# Designing a minibinder against GrpE

The target is protein GrpE from Chloroflexota.

Target sequence: MKQEESEEGQTSDVEQGGAEAEDIEVLKQALAEEKAKVEANLAGWQRVQADFINYKRRSEQEKVEISKFANAALMFNLLPILDDMERALASVPPKLTEFTWVEGVSLIERKLKASLELQGLSQVKALGEPFDPKLHEAAMYTKGEEGIVIEELQKGYKLQDRVIRPSMVVVGNGEEQEVEKKED

Starting binder: MPRRRGGRGPRSIDEQFQYYLEWRRKIEEEARSPEEAYEIFREAMREFLEQTGDLEQLRFFRTMLRQVL

Predicted starting complex, target first:
Amino acid sequence: MKQEESEEGQTSDVEQGGAEAEDIEVLKQALAEEKAKVEANLAGWQRVQADFINYKRRSEQEKVEISKFANAALMFNLLPILDDMERALASVPPKLTEFTWVEGVSLIERKLKASLELQGLSQVKALGEPFDPKLHEAAMYTKGEEGIVIEELQKGYKLQDRVIRPSMVVVGNGEEQEVEKKED
Amino acid sequence: MPRRRGGRGPRSIDEQFQYYLEWRRKIEEEARSPEEAYEIFREAMREFLEQTGDLEQLRFFRTMLRQVL
């Protein structure tokens, strides 16, 4: 464009040849610069695309994890209520256990437990098992077979295979126990 | 005792989850031994209690994070 208005430069024997060569070299450099810009922009777009794909994958994984975490948190908050319901029913005097309202509440408790079990809740096995810090929490140690859970003080629970509350237990310390088991 | 907007109290499930992810990452990336993992775990317990003051949420957080150890 700058040299369009100078057609006479092409008719000059000496200067025209130099002027056209300079115009070609300027255009070659400009083309190379634009190609470099295109390549840089393409690399930038590819990096942004890769970052977005990685972000999207991470975001989808987090959605699954938050759903599982929220369900576990809900179940955990229900466990003390379940404990209290069990304790309340256990405290009913034997002569009152046949009242219609007691039977109704007992049915409600069974339905609640069944509903939670359908969602993957299960009780941690504790009594008679080897103590496992991943499943149990020792409240105390006392006379009994070493390393064995001899009493369950509070039920533990899992949601699927994940512990949401460990069992609270009493663990044997290996002292003075097996002789006492006779039918005395 | 520090005061904040919203104050001390129960955190939302989203906040609890993000806090859990943050501390799980620290245990997985920074601990070089079971002893170091346990120290990070104890620090997480202290900080969570200090920021929330909610023992029920602390017990749940403890149960979830302990399984990373």

All structures and binding effects described here are computed predictions, not measurements.

## Mutant 1

Logged Ala44Gly/Gln67Asn. Predicted affinity for the target: improved. In binder helix 3, the shorter Asn67 keeps glutamine's hydrogen bond to the backbone of target Val163 and packs against target Arg162. Binder Met64 also gains contact with target Ala72. Position 44, in helix 2, makes no lasting target contact before or after. A snugger amide fit may explain the gain, though neither substitution is isolated. This becomes the baseline.

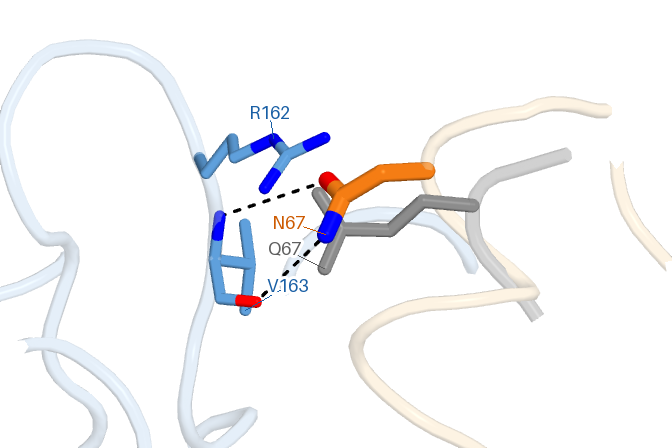
Gln67Asn beside target Arg162 and Val163, with the old side chain gray, the new one orange and target residues blue. In every panel, a dashed line is a polar contact in that particular model; the description keeps to bonds found in a majority of the models.

## Mutant 2

After Ile13Val/Arg59Lys, predicted affinity is about the same. In helix 1, the smaller Val13 keeps target Ala70 but loses target Phe69. In helix 3, Lys59 only grazes target Phe76, as arginine did. Both positions seem to tolerate conservative changes. The baseline stays.

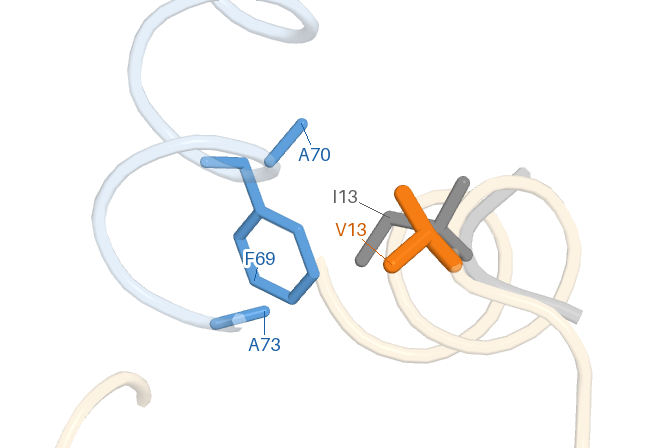
Ile13Val near target Phe69, Ala70 and Ala73.

## Mutant 3

Honestly, Phe17Trp/Phe60Leu looks like a large step backward in the prediction. No reliable complex emerges. In the baseline, Phe17 of helix 1 lies against target Glu65, Ile66 and Phe69, while Phe60 of helix 3 covers target Phe69, Ala72, Ala73 and Phe76. Enlarging one ring and removing the other may spoil the fit along this target helix.

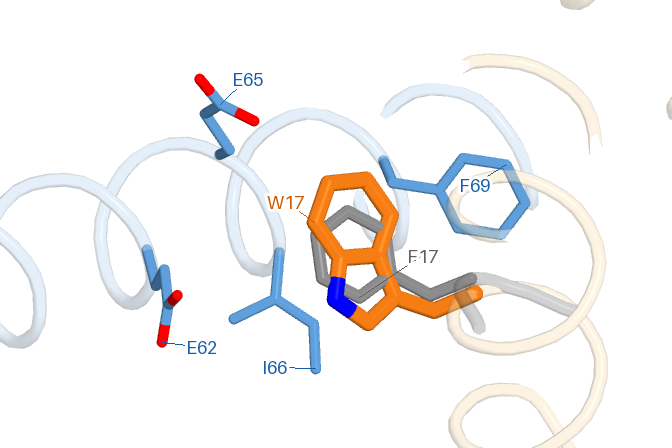
Phe17Trp with target Glu62, Glu65, Ile66 and Phe69.

## Mutant 4

The model suggests that Leu21Lys/Phe41Leu leaves affinity higher than before. Leu21, in helix 1, only brushed target Glu62 and Glu65, whereas lysine forms a salt bridge with Glu62. Binder Phe17 also reaches that glutamate, while binder Ile13 loses target Phe69. Position 41, in helix 2, has no stable target contact either way. A positive charge plausibly suits this acidic patch, but the credit belongs to the pair, which joins the baseline.

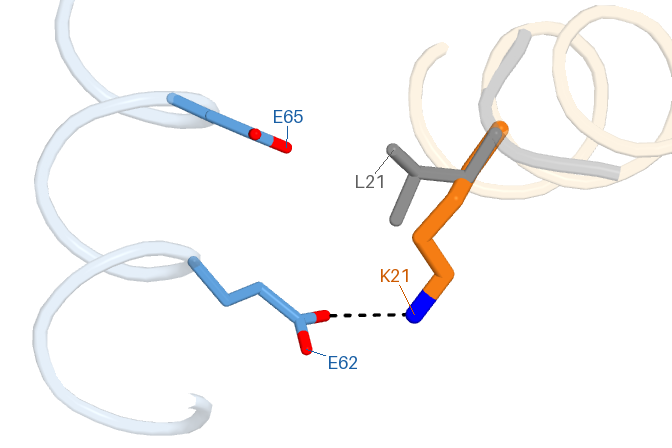
Leu21Lys beside target Glu62 and Glu65.

## Mutant 5

Phe60Met/Met64Trp was evaluated for its effect on binding, and the computed call is unfavorable. Met60 retains phenylalanine's partners. Trp64, a turn along helix 3, keeps target Phe69, Ala72 and Arg162, adding contact with Ile164 and a backbone hydrogen bond to Arg162. However, binder Tyr20 loses target Phe69 and binder Asn67 loses its packing on target Val163. The bulky indole may displace its neighbors. The baseline stays.

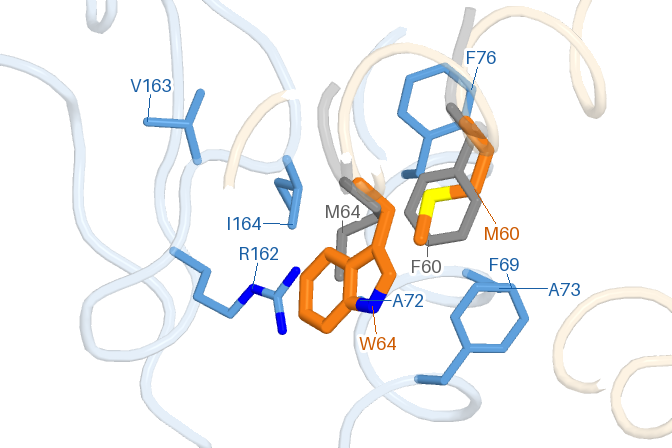
Phe60Met/Met64Trp with target Phe69, Ala72, Phe76, Arg162 and Ile164.

## Mutant 6

Logged Lys21Arg/Asn67Met. Predicted affinity: much worse. Arg21 preserves the salt bridge to target Glu62. Met67 still touches target Val163 but gives up the hydrogen bond to its backbone and the packing on target Arg162. Losing the amide is the likelier cause, since methionine cannot readily replace that bond.

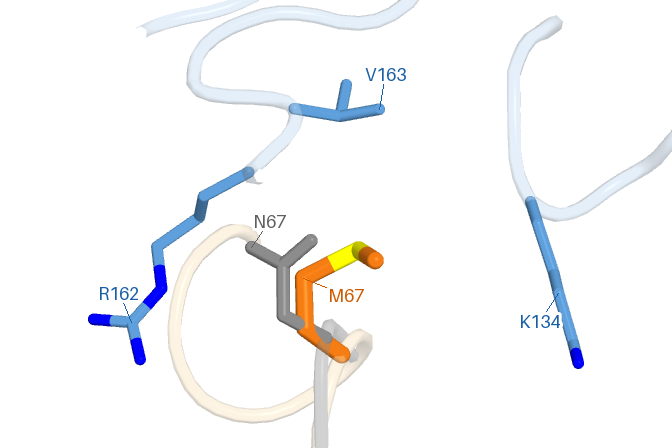
Asn67Met near target Lys134, Arg162 and Val163.

## Mutant 7

After Lys21Gln/Phe60Leu, predicted affinity is far lower. Neutral Gln21 loses the bridge to target Glu62. Leu60 holds target Ala73 and Phe76 but no longer reaches Phe69 or Ala72, suggesting that it is too short to span the patch. Binder Arg24 also ends up near target Arg162, a potentially repulsive pairing.

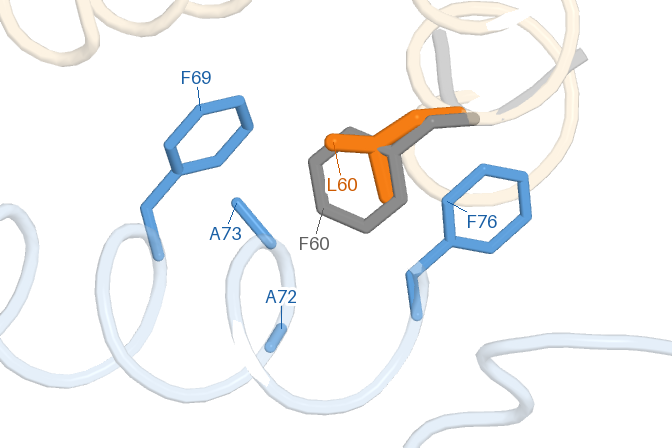
Phe60Leu against target Phe69, Ala72, Ala73 and Phe76.

## Mutant 8

Honestly, Thr63Lys/Asn67Leu looks like a major predicted setback. Thr63, in helix 3, rested on target Val163 and Ile164, and lysine keeps only Ile164. Leu67 touches target Arg162 but cannot hydrogen-bond to the strand. Binder Arg62 and Arg66 also lose their polar links to the target, so helix 3 may be seated less well.

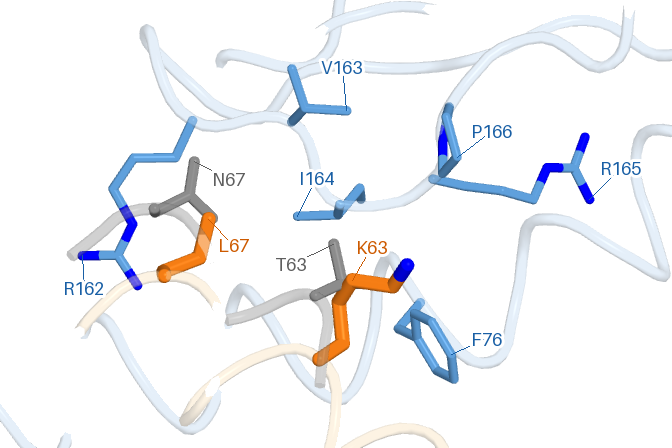
Thr63Lys/Asn67Leu along target Arg162, Val163, Ile164 and Arg165.

## Mutant 9

The model suggests that Phe17Leu/Lys21Arg leaves affinity much lower than before. Leu17 retains target Glu65, Ile66 and Phe69 but loses Glu62, and Arg21 bridges to target Glu65 instead of Glu62. Losing the broad aromatic face may matter, although arginine could contribute too.

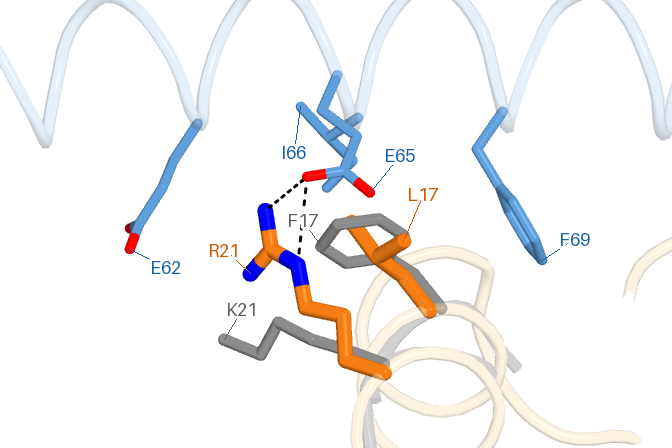
Phe17Leu/Lys21Arg with target Glu62, Glu65, Ile66 and Phe69.

## Mutant 10

Tyr20His/Glu56Pro was evaluated, and the computed call is strongly unfavorable. The complex cannot be placed with confidence. Tyr20, in helix 1, had packed against target Phe69, while Glu56, in helix 3, only skimmed target Phe76. Histidine offers a smaller, more polar ring and proline can disrupt a helix, so either could be responsible.

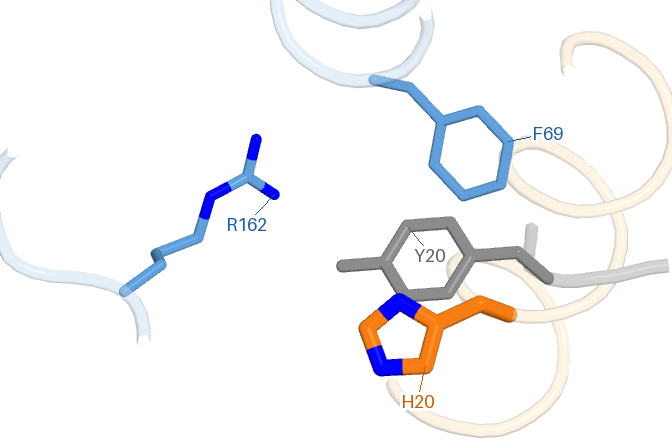
Tyr20His laid onto the baseline's pose, near target Phe69 and Arg162.

## Mutant 11

Logged Arg59Ser/Leu69Gln. Predicted affinity: much worse. There is no dependable binding geometry. Binder Arg59 had only light contact with target Phe76, Gln154 and Arg165, and binder Leu69, in the terminal loop, just brushed target Lys134. These marginal contacts do not explain the loss.

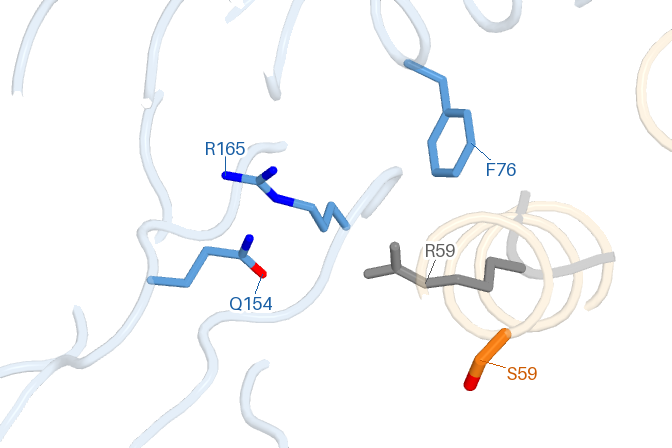
Arg59Ser near target Phe76, Gln154 and Arg165.

## Mutant 12

After Arg24Asn/Met64Ala, predicted affinity is far lower. The model settles on no trustworthy arrangement. Arg24, in helix 1, had formed a salt bridge with target Glu65, and Met64 had lain against target Phe69, Ala72 and Arg162. Asparagine lacks the charge and alanine the reach, probably weakening both binder helices' hold.

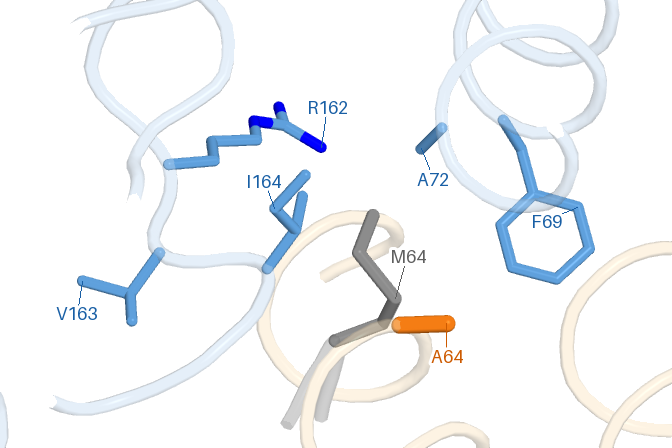
Met64Ala with target Phe69, Ala72 and Arg162.

## Mutant 13

Honestly, Met64Arg/Asn67His looks far poorer in the prediction. Its placement on the target is uncertain. Arg64 would bring positive charge to a largely hydrophobic site beside target Arg162, and histidine may not reproduce asparagine's hydrogen bond to target Val163.

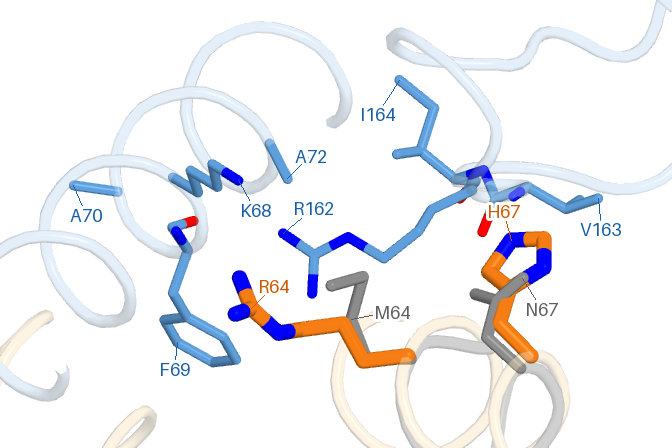
Met64Arg/Asn67His laid onto the baseline's pose, near target Phe69, Ala72, Arg162 and Val163.

## Mutant 14

The model suggests that Lys21Leu/Glu56Arg leaves affinity roughly where it was. Leu21 gives up the bridge to target Glu62, and Arg56 makes only glancing contact with target Phe76, Asn77 and Pro80. Binder Ile13 regains target Phe69. Either the bridge is dispensable or other changes offset its loss. The baseline keeps Lys21 and Glu56.

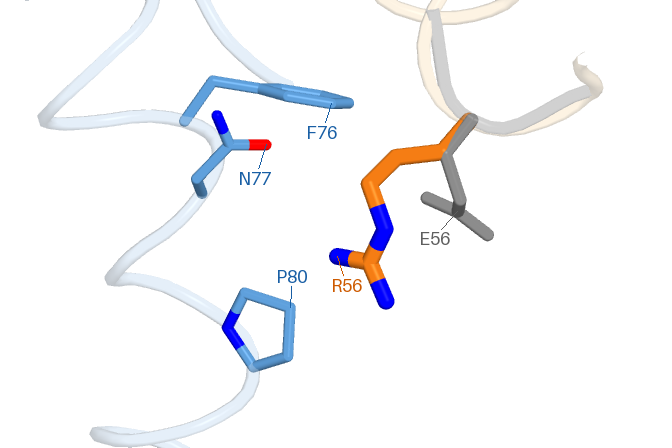
Glu56Arg near target Phe76, Asn77 and Pro80.

## Mutant 15

Arg62Tyr/Met64Glu was evaluated, and the computed call is unfavorable. In helix 3, Tyr62 loses arginine's salt bridge to target Glu137 and finds no replacement. Glu64 keeps target Phe69 and bridges to target Arg162, but loses Ala72. The new charge pair apparently fails to repay the lost bridge and hydrophobic packing.

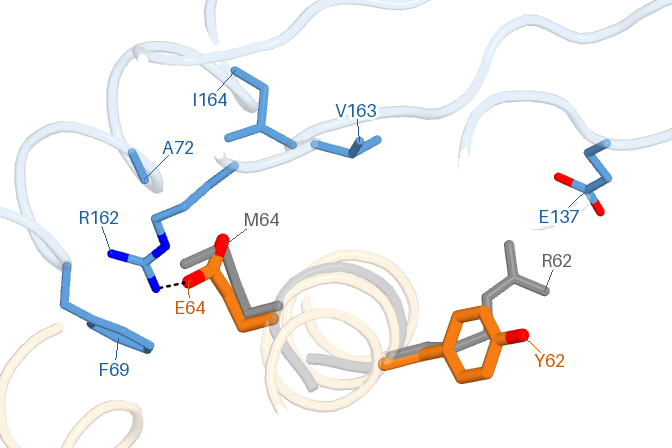
Arg62Tyr/Met64Glu with target Phe69, Ala72, Glu137 and Arg162.

## Mutant 16

Logged Phe17Leu/Arg66Val. Predicted affinity: much worse. Leu17 now touches only target Ile66 and Phe69. In helix 3, Val66 trades arginine's hydrogen bond to the backbone of target Pro133 for packing on neighboring Lys134, and binder Arg62 loses target Glu137. Both the helix and loop regions of the target seem less firmly held.

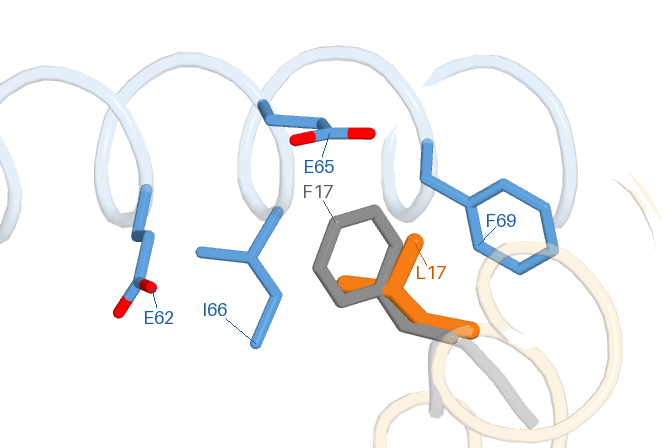
Phe17Leu with target Glu62, Glu65, Ile66 and Phe69.

## Mutant 17

After Met64Glu/Asn67Gln, predicted affinity is far lower. Glu64 again bridges to target Arg162 while losing Ala72. Gln67 keeps the backbone hydrogen bond to target Val163 but not asparagine's packing. Glu64 fared less badly alongside Asn67 in mutant 15, hinting that amide length matters, though that mutant also changed position 62.

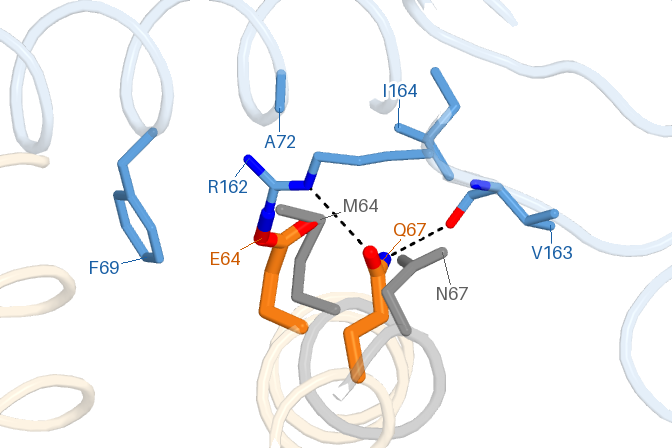
Met64Glu/Asn67Gln with target Phe69, Ala72, Arg162 and Val163.

## Mutant 18

Honestly, Tyr20Val/Lys21Gln looks like a steep predicted decline. Val20 still touches target Phe69, but Gln21 loses the bridge to target Glu62. Binder Arg24 also loses target Glu65, and packing by binder Met64 and Asn67 thins. A small, branched residue may support this arrangement less well than tyrosine.

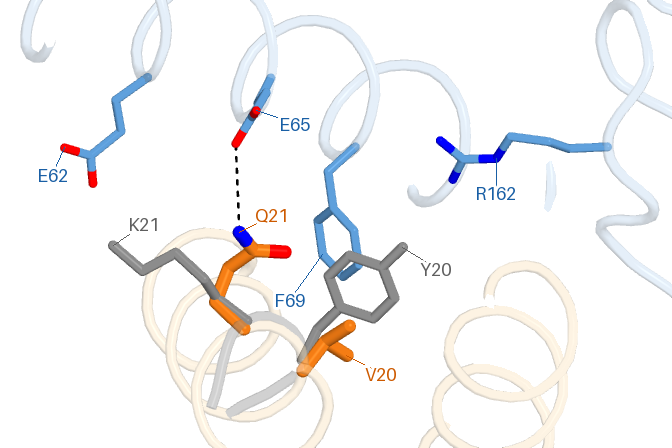
Tyr20Val/Lys21Gln near target Glu62, Glu65, Phe69 and Arg162.

## Final design

The best design is mutant 4, carrying Leu21Lys/Phe41Leu/Ala44Gly/Gln67Asn. Its predicted binding is far better than the starting binder's, with a confidently modelled interface.

Final binder: MPRRRGGRGPRSIDEQFQYYKEWRRKIEEEARSPEEAYEILREGMREFLEQTGDLEQLRFFRTMLRNVL

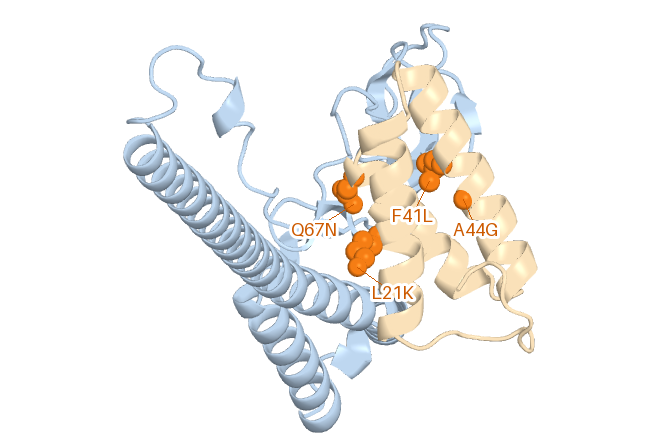
The final complex, with the target pale blue, the binder pale orange and side chains that differ from the start as orange spheres.

## What the predictions favor

Because substitutions came in pairs, preferences at individual positions are inferences. The predictions favor surrounding target Phe69 and the adjoining helical surface with binder Phe17, Tyr20, Phe60 and Met64, supported by Gln16 and Ile13. That means aromatic rings at 17, 20 and 60, and a flexible hydrophobic chain at 64.

Against the target's Arg162–Ile164 strand, they favor compact Thr63 and the short amide of Asn67, which both packs and hydrogen-bonds to the backbone. Around this core, binder Arg24 and Arg62 pair with target Glu65 and Glu137, and binder Arg66 bonds to the backbone of target Pro133. Binder Lys21 suits target Glu62, although its bridge appears less essential.

The changes to avoid are shrinking the aromatic residues, putting tryptophan at 17, making position 64 tiny, bulky or charged, replacing Asn67 with a hydrophobic residue, and removing the arginines that anchor the edges. A new contact is a poor bargain when it costs the packing around it.